Reading a nanobody interface on a bacterial carbonic anhydrase

Target, a bacterial carbonic anhydrase (the sequence may be one domain of it): MNEIEQLLENNRKWSERTTKVTPDFFASLAKQQSPKFLWIGCSDSRVPANQIVDLPPGEVFVHRNVANLVVHTDFNCLSVLQFAVDVLKVEHVIVCGHYGCGGINAALQSEPLNLGLVDNWLGHIRDIASKHEKELSKLSGAAKSARLCEINVLEQTENVKRNAIVRNAITRGQKLKIHSWVYSLKNGLVTDLSVD
Starting binder, a nanobody: QVQLQESGGGLVQAGGSLRLSCAASGTSISFKAMGWYRQAPGKQREWVAGIAGSGDAFYADFVKGRFTISRDNAKNTVFLQMNSLKPEDTAVYYCNRGVNFLRPSNGPWGKGTQVTVSS

This is the structural model for those sequences.
Amino acid sequence: MNEIEQLLENNRKWSERTTKVTPDFFASLAKQQSPKFLWIGCSDSRVPANQIVDLPPGEVFVHRNVANLVVHTDFNCLSVLQFAVDVLKVEHVIVCGHYGCGGINAALQSEPLNLGLVDNWLGHIRDIASKHEKELSKLSGAAKSARLCEINVLEQTENVKRNAIVRNAITRGQKLKIHSWVYSLKNGLVTDLSVD
Amino acid sequence: QVQLQESGGGLVQAGGSLRLSCAASGTSISFKAMGWYRQAPGKQREWVAGIAGSGDAFYADFVKGRFTISRDNAKNTVFLQMNSLKPEDTAVYYCNRGVNFLRPSNGPWGKGTQVTVSS
Repeated sequence: MNEIEQLLENNRKWSERTTKVTPDFFASLAKQQSPKFLWIGCSDSRVPANQIVDLPPGEVFVHRNVANLVVHTDFNCLSVLQFAVDVLKVEHVIVCGHYGCGGINAALQSEPLNLGLVDNWLGHIRDIASKHEKELSKLSGAAKSARLCEINVLEQTENVKRNAIVRNAITRGQKLKIHSWVYSLKNGLVTDLSVD
Repeated sequence: QVQLQESGGGLVQAGGSLRLSCAASGTSISFKAMGWYRQAPGKQREWVAGIAGSGDAFYADFVKGRFTISRDNAKNTVFLQMNSLKPEDTAVYYCNRGVNFLRPSNGPWGKGTQVTVSS
């Protein structure tokens, strides 16, 4: 059995186990989705939203890209944001980065990757690093990488807050909060970057 | 009514060890960054170590390898294990629930705990 055939077999087994444990699981999902959360996270294979927050399918609306960026002209990310806010009426948007992010580490290197589109995408992170150079210059190694991960999440969270989609929702009285999280690959725990 | 109470300081000979504690009240440290800072007479307060809400720990270059920061969220407490102490480590040590693991919040500081390392 090749790798793809094994995935199909795994899917059949998963569906059977899920139905045995919760007989109406799939029927309930098919009726509608009403998630309270939008997750904007990294594409890193180690950072799956539902598993991190221990929520089943249907509970989290998900967008992922390299380094969890929210770019003002990114039709893909912003279409997800608009659908989550205006149609699904999510109550929380979570921007979740992670320590050890490949995009963050690549952006800290002086040399480009010479991959084209990826280098242009990482340019957003390099601009953020340049803006915060005074703070970042005090750090080296893993601490510098970790701090830029956190700064990036805070900058992307600000981009979410400044977006007309979010501002209009708040102005019309919709319940909506924006959160800044960083996930640890070391132990699976989250840091909440919000100040009380 | 956020309060931070540092303890565990004292007089120790060079090469010795101390364990500092920071008990927080009026706020939860769960999922939040905490940091240790120190201030010697006539000097500015400087970052020593930080711990993310996740437990990931980070250290200033001058203390790496000798100190270990840790947390117990159930007790709302942060610790700094200080080994191989040097006279240069003499300072008042403060904890803070930081904006991040490096930068302290604008909130009030505690009284700190004095660490004195004799040669």

Carbonic anhydrases interconvert carbon dioxide and bicarbonate. Everything below, structures and binding effects alike, comes from computation; nothing was measured at the bench. Binder residues are numbered sequentially along the chain shown, not by an antibody scheme.

The site on the target has two characters. One side is helical: E135, K138, A142, A143, A146, R147, E150 and L154, a mix of small alanines and charged residues. The other is a strand with its neighbouring loops: S184, L189, V190, T191 and D192, flanked by Y99, L139, S140, K186, N187 and the stretch from L193 to D196.

The starting nanobody meets the strand side with CDR1 and CDR2. Its F31 pairs backbone to backbone with target D192, and its K32 forms a salt bridge with the same aspartate. The backbones of binder G53 and S54 hydrogen-bond to the target strand and loop, while binder D56 hydrogen-bonds to target S184. On the helical side, binder F58 lies against the alanines, and CDR3 brings N100, F101 and L102. One awkward spot is binder R103, which sits near target R147, like charge facing like. Each round changes one or two binder residues and is compared with the current lead, which at first is this starting design.

Q: Take R97, at the start of CDR3, and make the change R97H. Does a smaller, less strongly charged side chain matter here?
A: Predicted affinity is essentially unchanged, so the current lead stays. R97 only grazes target S194, V195 and D196, and H97 makes no lasting contact. There was probably little to lose at this position. The model also drops the K32 salt bridge with target D192, and the contacts do not explain why that costs nothing.

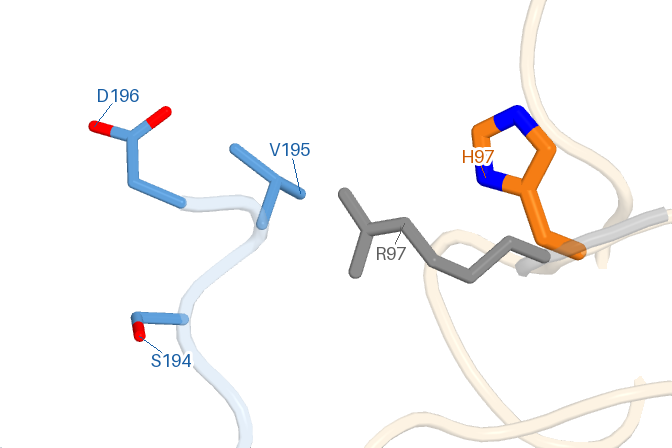
Close-up of R97H near target residues S194, V195 and D196, with the old side chain gray, the new one orange and the target blue. Dashes in these pictures mark polar contacts in a single prediction; the description keeps to bonds found in a majority of the models.

Q: Now two changes together, S54D in CDR2 and F101Y in CDR3. What happens when one adds a negative charge and the other a hydroxyl group?
A: The pair is predicted to destabilize the complex severely, and it is not carried forward. In the lead, the backbone of S54 hydrogen-bonds to target N187 and T191 and its side chain rests on L189, while F101 covers A146, R147 and E150. With both changes the model finds no placement it can trust, so there are no new contacts to read. A charged aspartate may sit badly beside greasy L189, but this round cannot say which change does the harm.

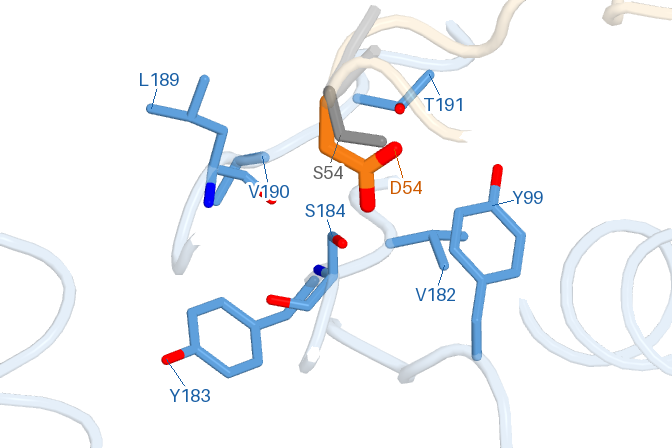
S54D laid onto the earlier design's pose, beside target residues Y99, S184, L189 and T191.

Q: G53 is the CDR2 glycine next door. Can the spot take a side chain, as in G53V?
A: It can, with no real shift in predicted affinity, and the current lead remains. The backbone of residue 53 keeps its hydrogen bond to target T191, and V53 adds packing on L189 and T191. The binder shifts a little, however. K32 and S54 pick up hydrogen bonds to target S194 and S184, while S54 gives up its backbone bond to T191 and its contact with L189. The likeliest reading is that gains and losses roughly cancel.

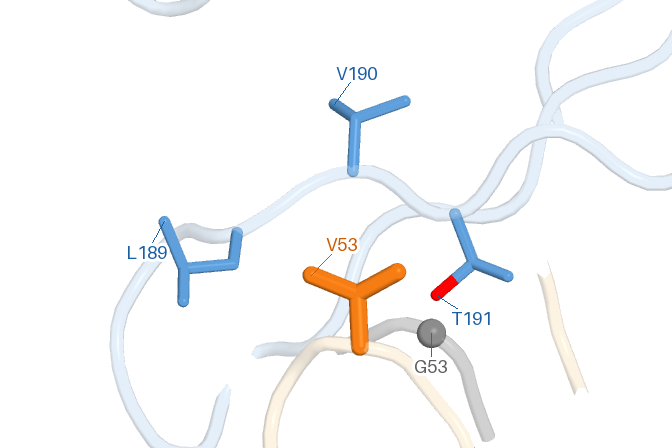
Close-up of G53V against target residues L189, V190 and T191.

Q: What if CDR1 and CDR3 change at once, with K32W and L102H?
A: Here there is a predicted loss, and the lead is kept. K32 had its salt bridge with target D192 and a hydrogen bond to the backbone of S194; W32 holds nothing steadily. H102 still packs on target E135 and L139, as L102 did, and adds a hydrogen bond to E135. Tryptophan has no positive charge to offer D192, which may account for part of the loss, though the two changes were not separated.

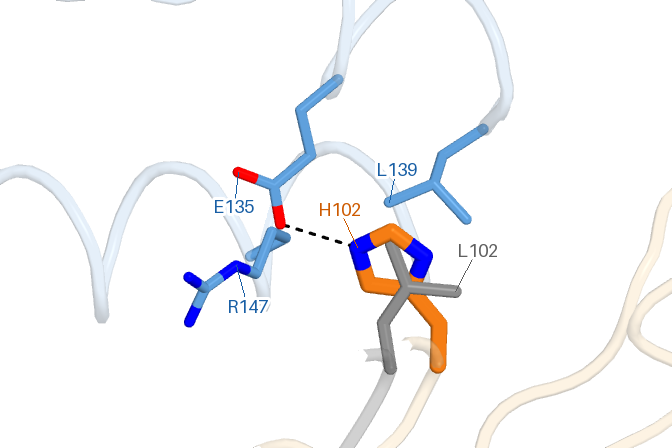
Close-up of L102H beside target residues E135, L139 and R147.

Q: F31 sits beside K32 in CDR1. Does adding a hydroxyl group, F31Y, change anything?
A: Hardly: predicted affinity stays level and the lead does not move. F31 meets target D192 through its backbone, and Y31 does exactly the same. Since the listed contact does not involve the side chain, one aromatic ring probably serves as well as the other.

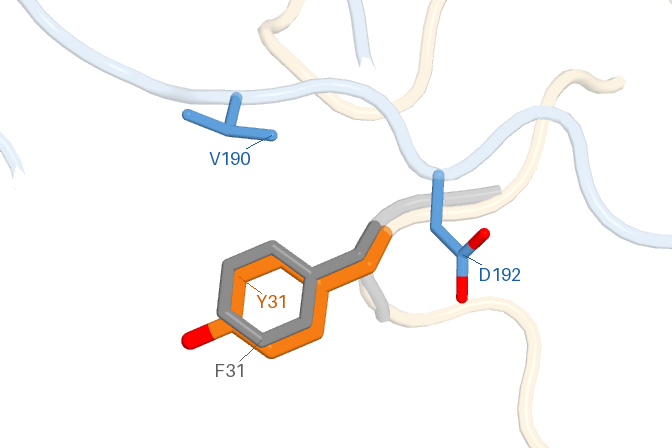
Close-up of F31Y near target residues V190 and D192.

Q: F101Y appeared earlier alongside S54D. How does it fare alone?
A: On its own it is predicted to be neutral, and the lead stands. The contacts nevertheless move a good deal. F101 lay on target A146, R147 and E150, whereas Y101 only brushes K138. Elsewhere K32 gains a hydrogen bond to S194 and F58 reaches Y99, which may compensate. The result also suggests that the earlier collapse owed more to S54D, or to the combination, than to F101Y by itself.

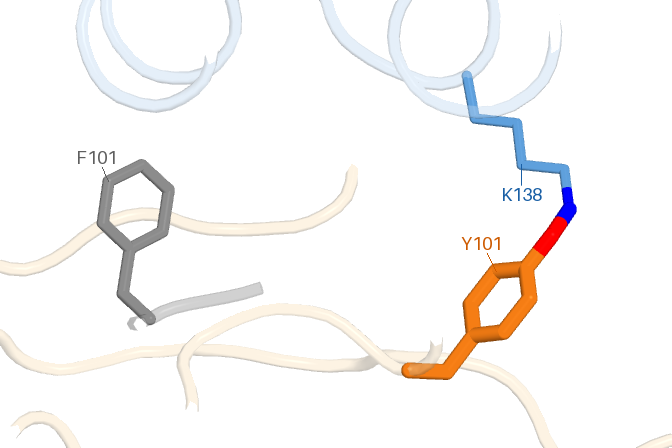
F101Y near target residue K138, with the old binder laid onto the new pose.

Q: Consider F58D in CDR2 together with N100I in CDR3. Can the alanine patch accept an acid while position 100 turns greasy?
A: Together they bring a predicted drop in affinity, and neither is kept. F58 packed on target A142, A143 and A146, and N100 on R147. The model gives no dependable pose for the double variant, so its contacts cannot be compared. An acid is a poor chemical match for a cluster of alanines, which may be part of the story, but N100I could contribute too.

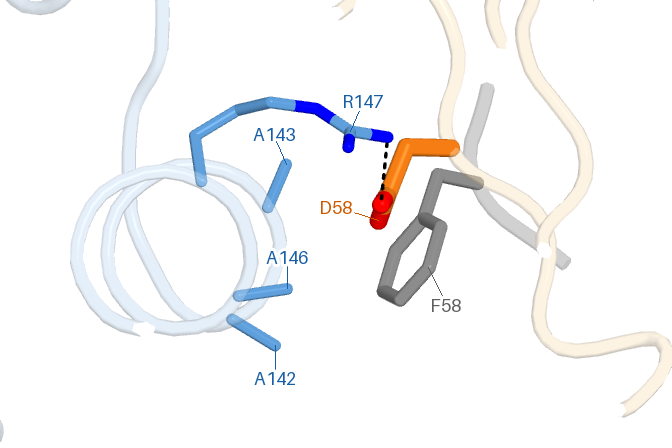
Close-up of F58D facing target residues A142, A143, A146 and R147.

Q: Return to position 31 and shrink the side chain altogether, with F31S. Is the aromatic ring needed?
A: Apparently not: predicted affinity is higher, and F31S becomes the current lead. The contacts alone would not have suggested it. S31 loses the backbone pairing with target D192, K32 loses its salt bridge and its hydrogen bond to the backbone of S194, and the only listed gain is F58 packing on Y99. One possible reason is that a small polar residue suits this spot better than a greasy ring with no listed side-chain contact. That would also fit the neutral F31Y, which kept the ring.

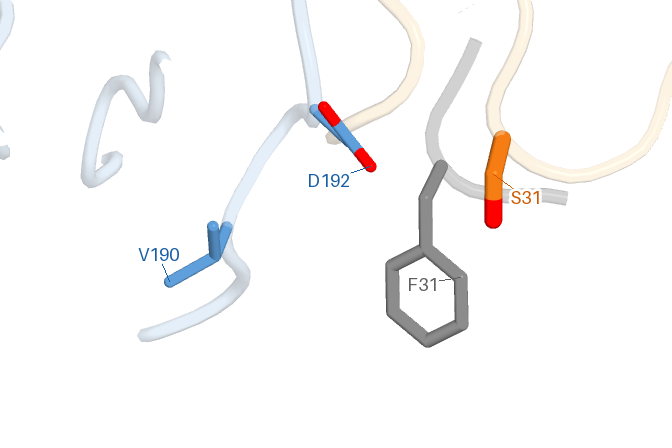
Close-up of F31S near target residues V190 and D192.

Q: In this new lead, K32 merely grazes target V195. Is it now free to change, as in K32Y?
A: No, the change is predicted to weaken binding, and K32 stays. Y32 makes only light contact with target D192 and S194, so one faint touch replaces another and the contacts do not explain the loss. A plausible inference is that a positive charge is still useful near acidic D192, even when no salt bridge is drawn. K32W, which also removed the charge, came with a loss as well.

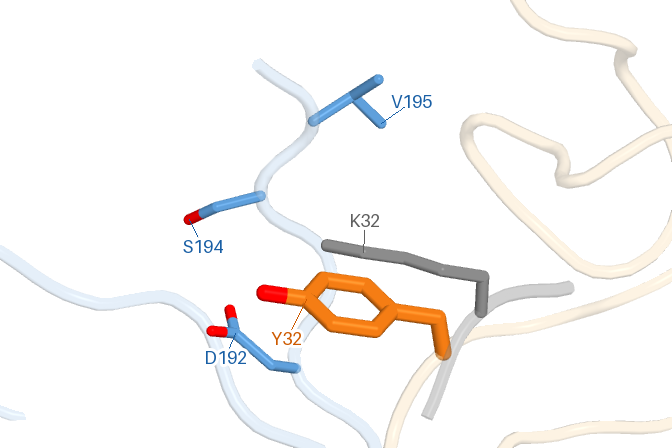
Close-up of K32Y near target residues D192, S194 and V195.

Q: Next come S54F and N100S together. Can a large ring replace the small serine in CDR2 while position 100 gets smaller?
A: This pair also lowers predicted affinity, so the lead is unchanged. S54 loses its backbone hydrogen bonds to target N187 and T191, and F54 packs on Y99, S184 and N187 instead. S100 trades packing on R147 for a hydrogen bond to E150. The binder shifts, and D56 swaps its contacts with Y99 and S184 for a salt bridge with K186. The bulk of phenylalanine may be what displaces the loop, but the two changes were not tested apart.

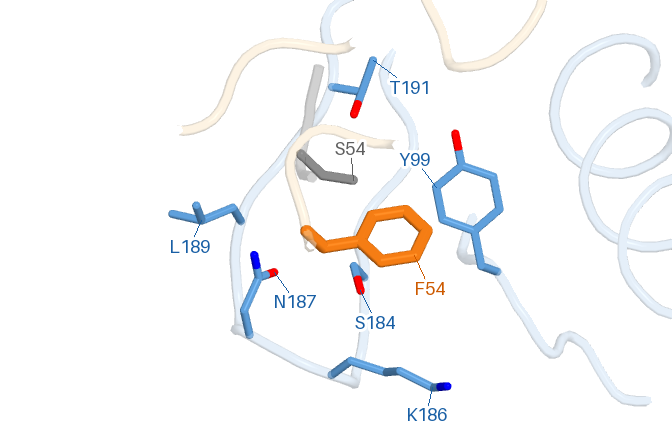
Close-up of S54F among target residues Y99, S184, K186, N187, L189 and T191.

Q: Two more changes, S28T in CDR1 and L102Y in CDR3. What might an aromatic ring do where the leucine sat?
A: The pair is predicted to stabilize the complex, and both changes join the current lead. Residue 28 touches nothing steadily before or after. Y102 keeps the packing of L102 on target E135 and L139. Around it, W47 now packs on A143 and R103 forms a salt bridge with E135. Tyrosine, both aromatic and polar, is a reasonable partner for a leucine beside an acid, though S28T was never separated from it.

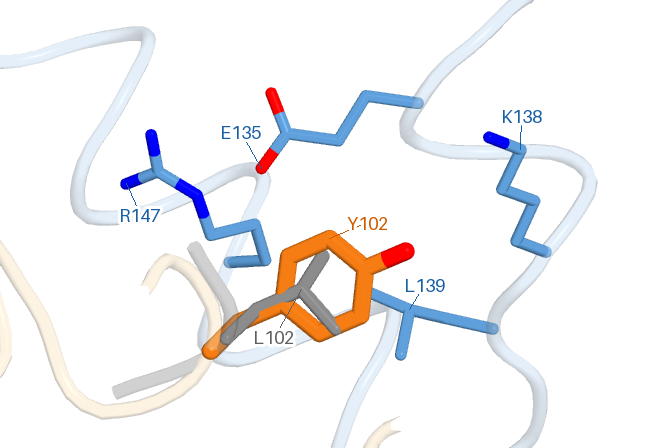
Close-up of L102Y beside target residues E135, K138, L139 and R147.

Q: S54D returns, this time with F101W. Does a bigger ring at 101 rescue the aspartate?
A: It does not; the predicted loss is large, and the lead stays put. S54 and F101 held the same contacts as in the starting design, and the double variant again has no pose worth trusting. Both pairs containing S54D fail badly, which is consistent with a negative charge being unwelcome at 54. F101W was not tried alone, so its share is unknown.

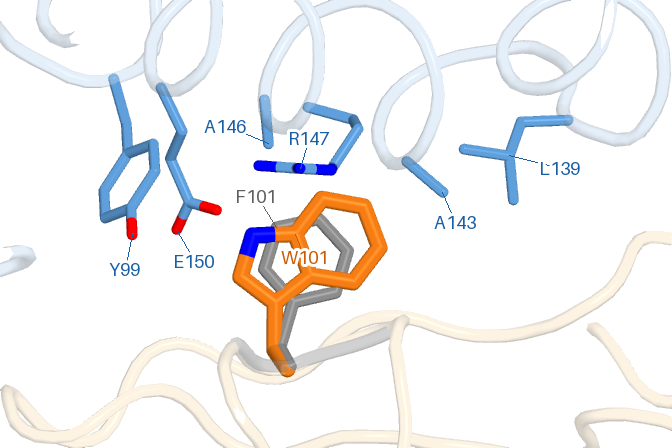
F101W laid onto the earlier design's pose, near target residues Y99, L139, A143, A146, R147 and E150.

Q: How about Y59E, at the edge of CDR2, together with F101Y?
A: Predicted affinity holds steady, and the lead does not change. Residue 59 only skims target A143, as tyrosine or as glutamate. Y101 keeps the packing of F101 on A146, R147 and E150 and adds hydrogen bonds to the backbone of A143 and R147. Those extra bonds bring no visible benefit, perhaps because a polar hydroxyl group also gives up contact with water when it is buried.

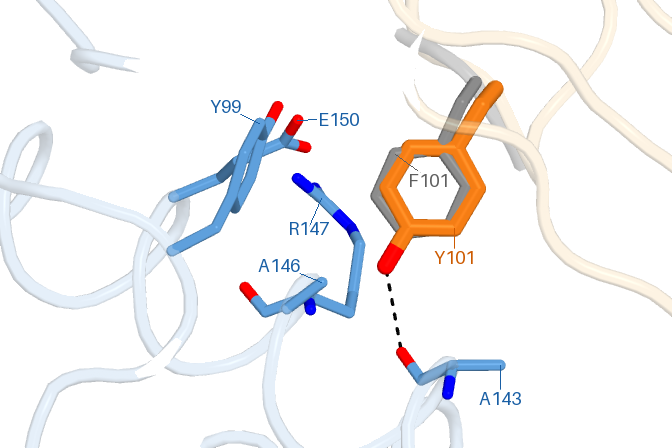
Close-up of F101Y near target residues Y99, A143, A146, R147 and E150.

Q: N100 packs on target R147. What if that side chain is removed entirely, with N100G?
A: The result is a large predicted gain, and N100G enters the current lead. G100 only lightly touches target R147, E150 and L193, and W47 and F58 each lose a contact with an alanine. On the CDR1 side, though, S31 regains its backbone pairing with target D192, and K32 regains its salt bridge there. That restored pairing of opposite charges may be what pays for the lost packing.

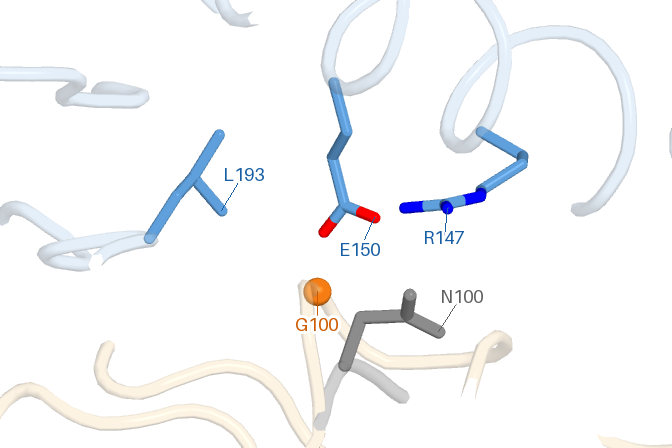
Close-up of N100G near target residues R147, E150 and L193.

Q: S54N comes with F101Y. Is asparagine, polar but uncharged, a gentler replacement for the serine?
A: Not by this prediction: affinity falls sharply, and the lead is retained. Yet the contacts look healthy. N54 keeps the backbone hydrogen bonds to target N187 and T191 and adds a hydrogen bond to S184, while Y101 still packs on A146, R147 and E150. D56 does exchange its contacts with Y99 and S184 for a salt bridge with K186, but that hardly explains so large a loss. F101Y was neutral alone, so S54N is the likelier suspect, without being proven.

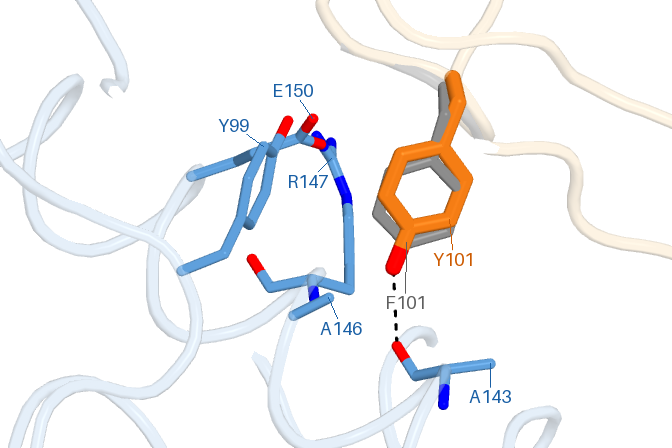
Close-up of F101Y near target residues Y99, A143, A146, R147 and E150.

Q: Finally for CDR2, G53K and D56L. Can the loop carry a long charged side chain and lose its acid?
A: Together they are predicted to destabilize the complex strongly, and neither is adopted. The backbone of G53 hydrogen-bonded to target T191, and D56 packed on Y99 and hydrogen-bonded to S184. No reliable pose emerges for the variant. Leucine cannot form the side-chain hydrogen bond that D56 offered S184, a likely part of the cost, but the share of G53K remains open.

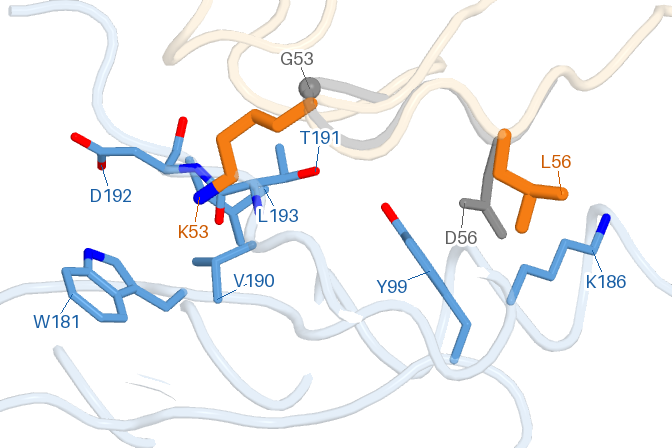
G53K and D56L laid onto the earlier design's pose, near target residues Y99, K186, T191, D192 and L193.

The best design overall is therefore the lead built from F31S, then S28T with L102Y, then N100G. Its predicted affinity is far higher than that of the starting nanobody.

Final binder: QVQLQESGGGLVQAGGSLRLSCAASGTTISSKAMGWYRQAPGKQREWVAGIAGSGDAFYADFVKGRFTISRDNAKNTVFLQMNSLKPEDTAVYYCNRGVGFYRPSNGPWGKGTQVTVSS

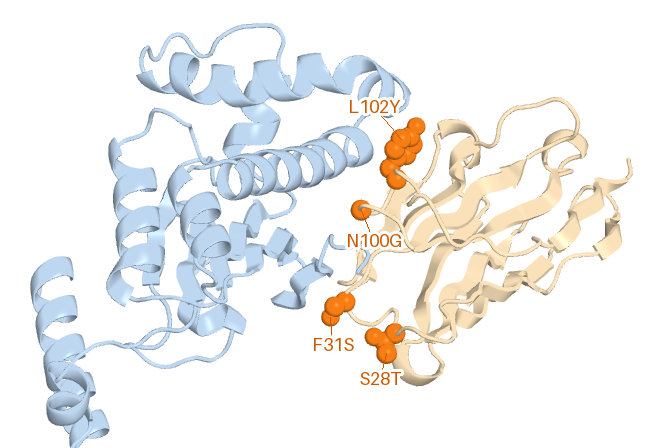
The whole final complex, with the target pale blue, the binder pale orange and the side chains that differ from the start shown as orange spheres.

What, then, does this target want from a binder? On the strand side, the predictions favor a lysine at 32, whose positive charge suits target D192; both replacements tried there came with losses. Beside it, a small serine at 31 is favored over an aromatic ring. In CDR2, the predictions favor keeping serine at 54, since aspartate, asparagine and phenylalanine all appeared in losing pairs, though none was tested alone. Position 53 tolerates valine, but lysine is doubtful. An acid at 56, able to hydrogen-bond to target S184, looks worth keeping.

On the helical side, a greasy aromatic at 58 suits the alanines, and an acid there is best avoided, with the caution that it was tried only in a pair. Position 101 accepts phenylalanine or tyrosine about equally. Tyrosine at 102 is favored beside target E135 and L139, although its gain arrived together with S28T. Glycine at 100 is the clearest single improvement, a reminder that a contact lost at one position can be repaid elsewhere. Positions 97 and 59, which touch the target only lightly, seem to matter little.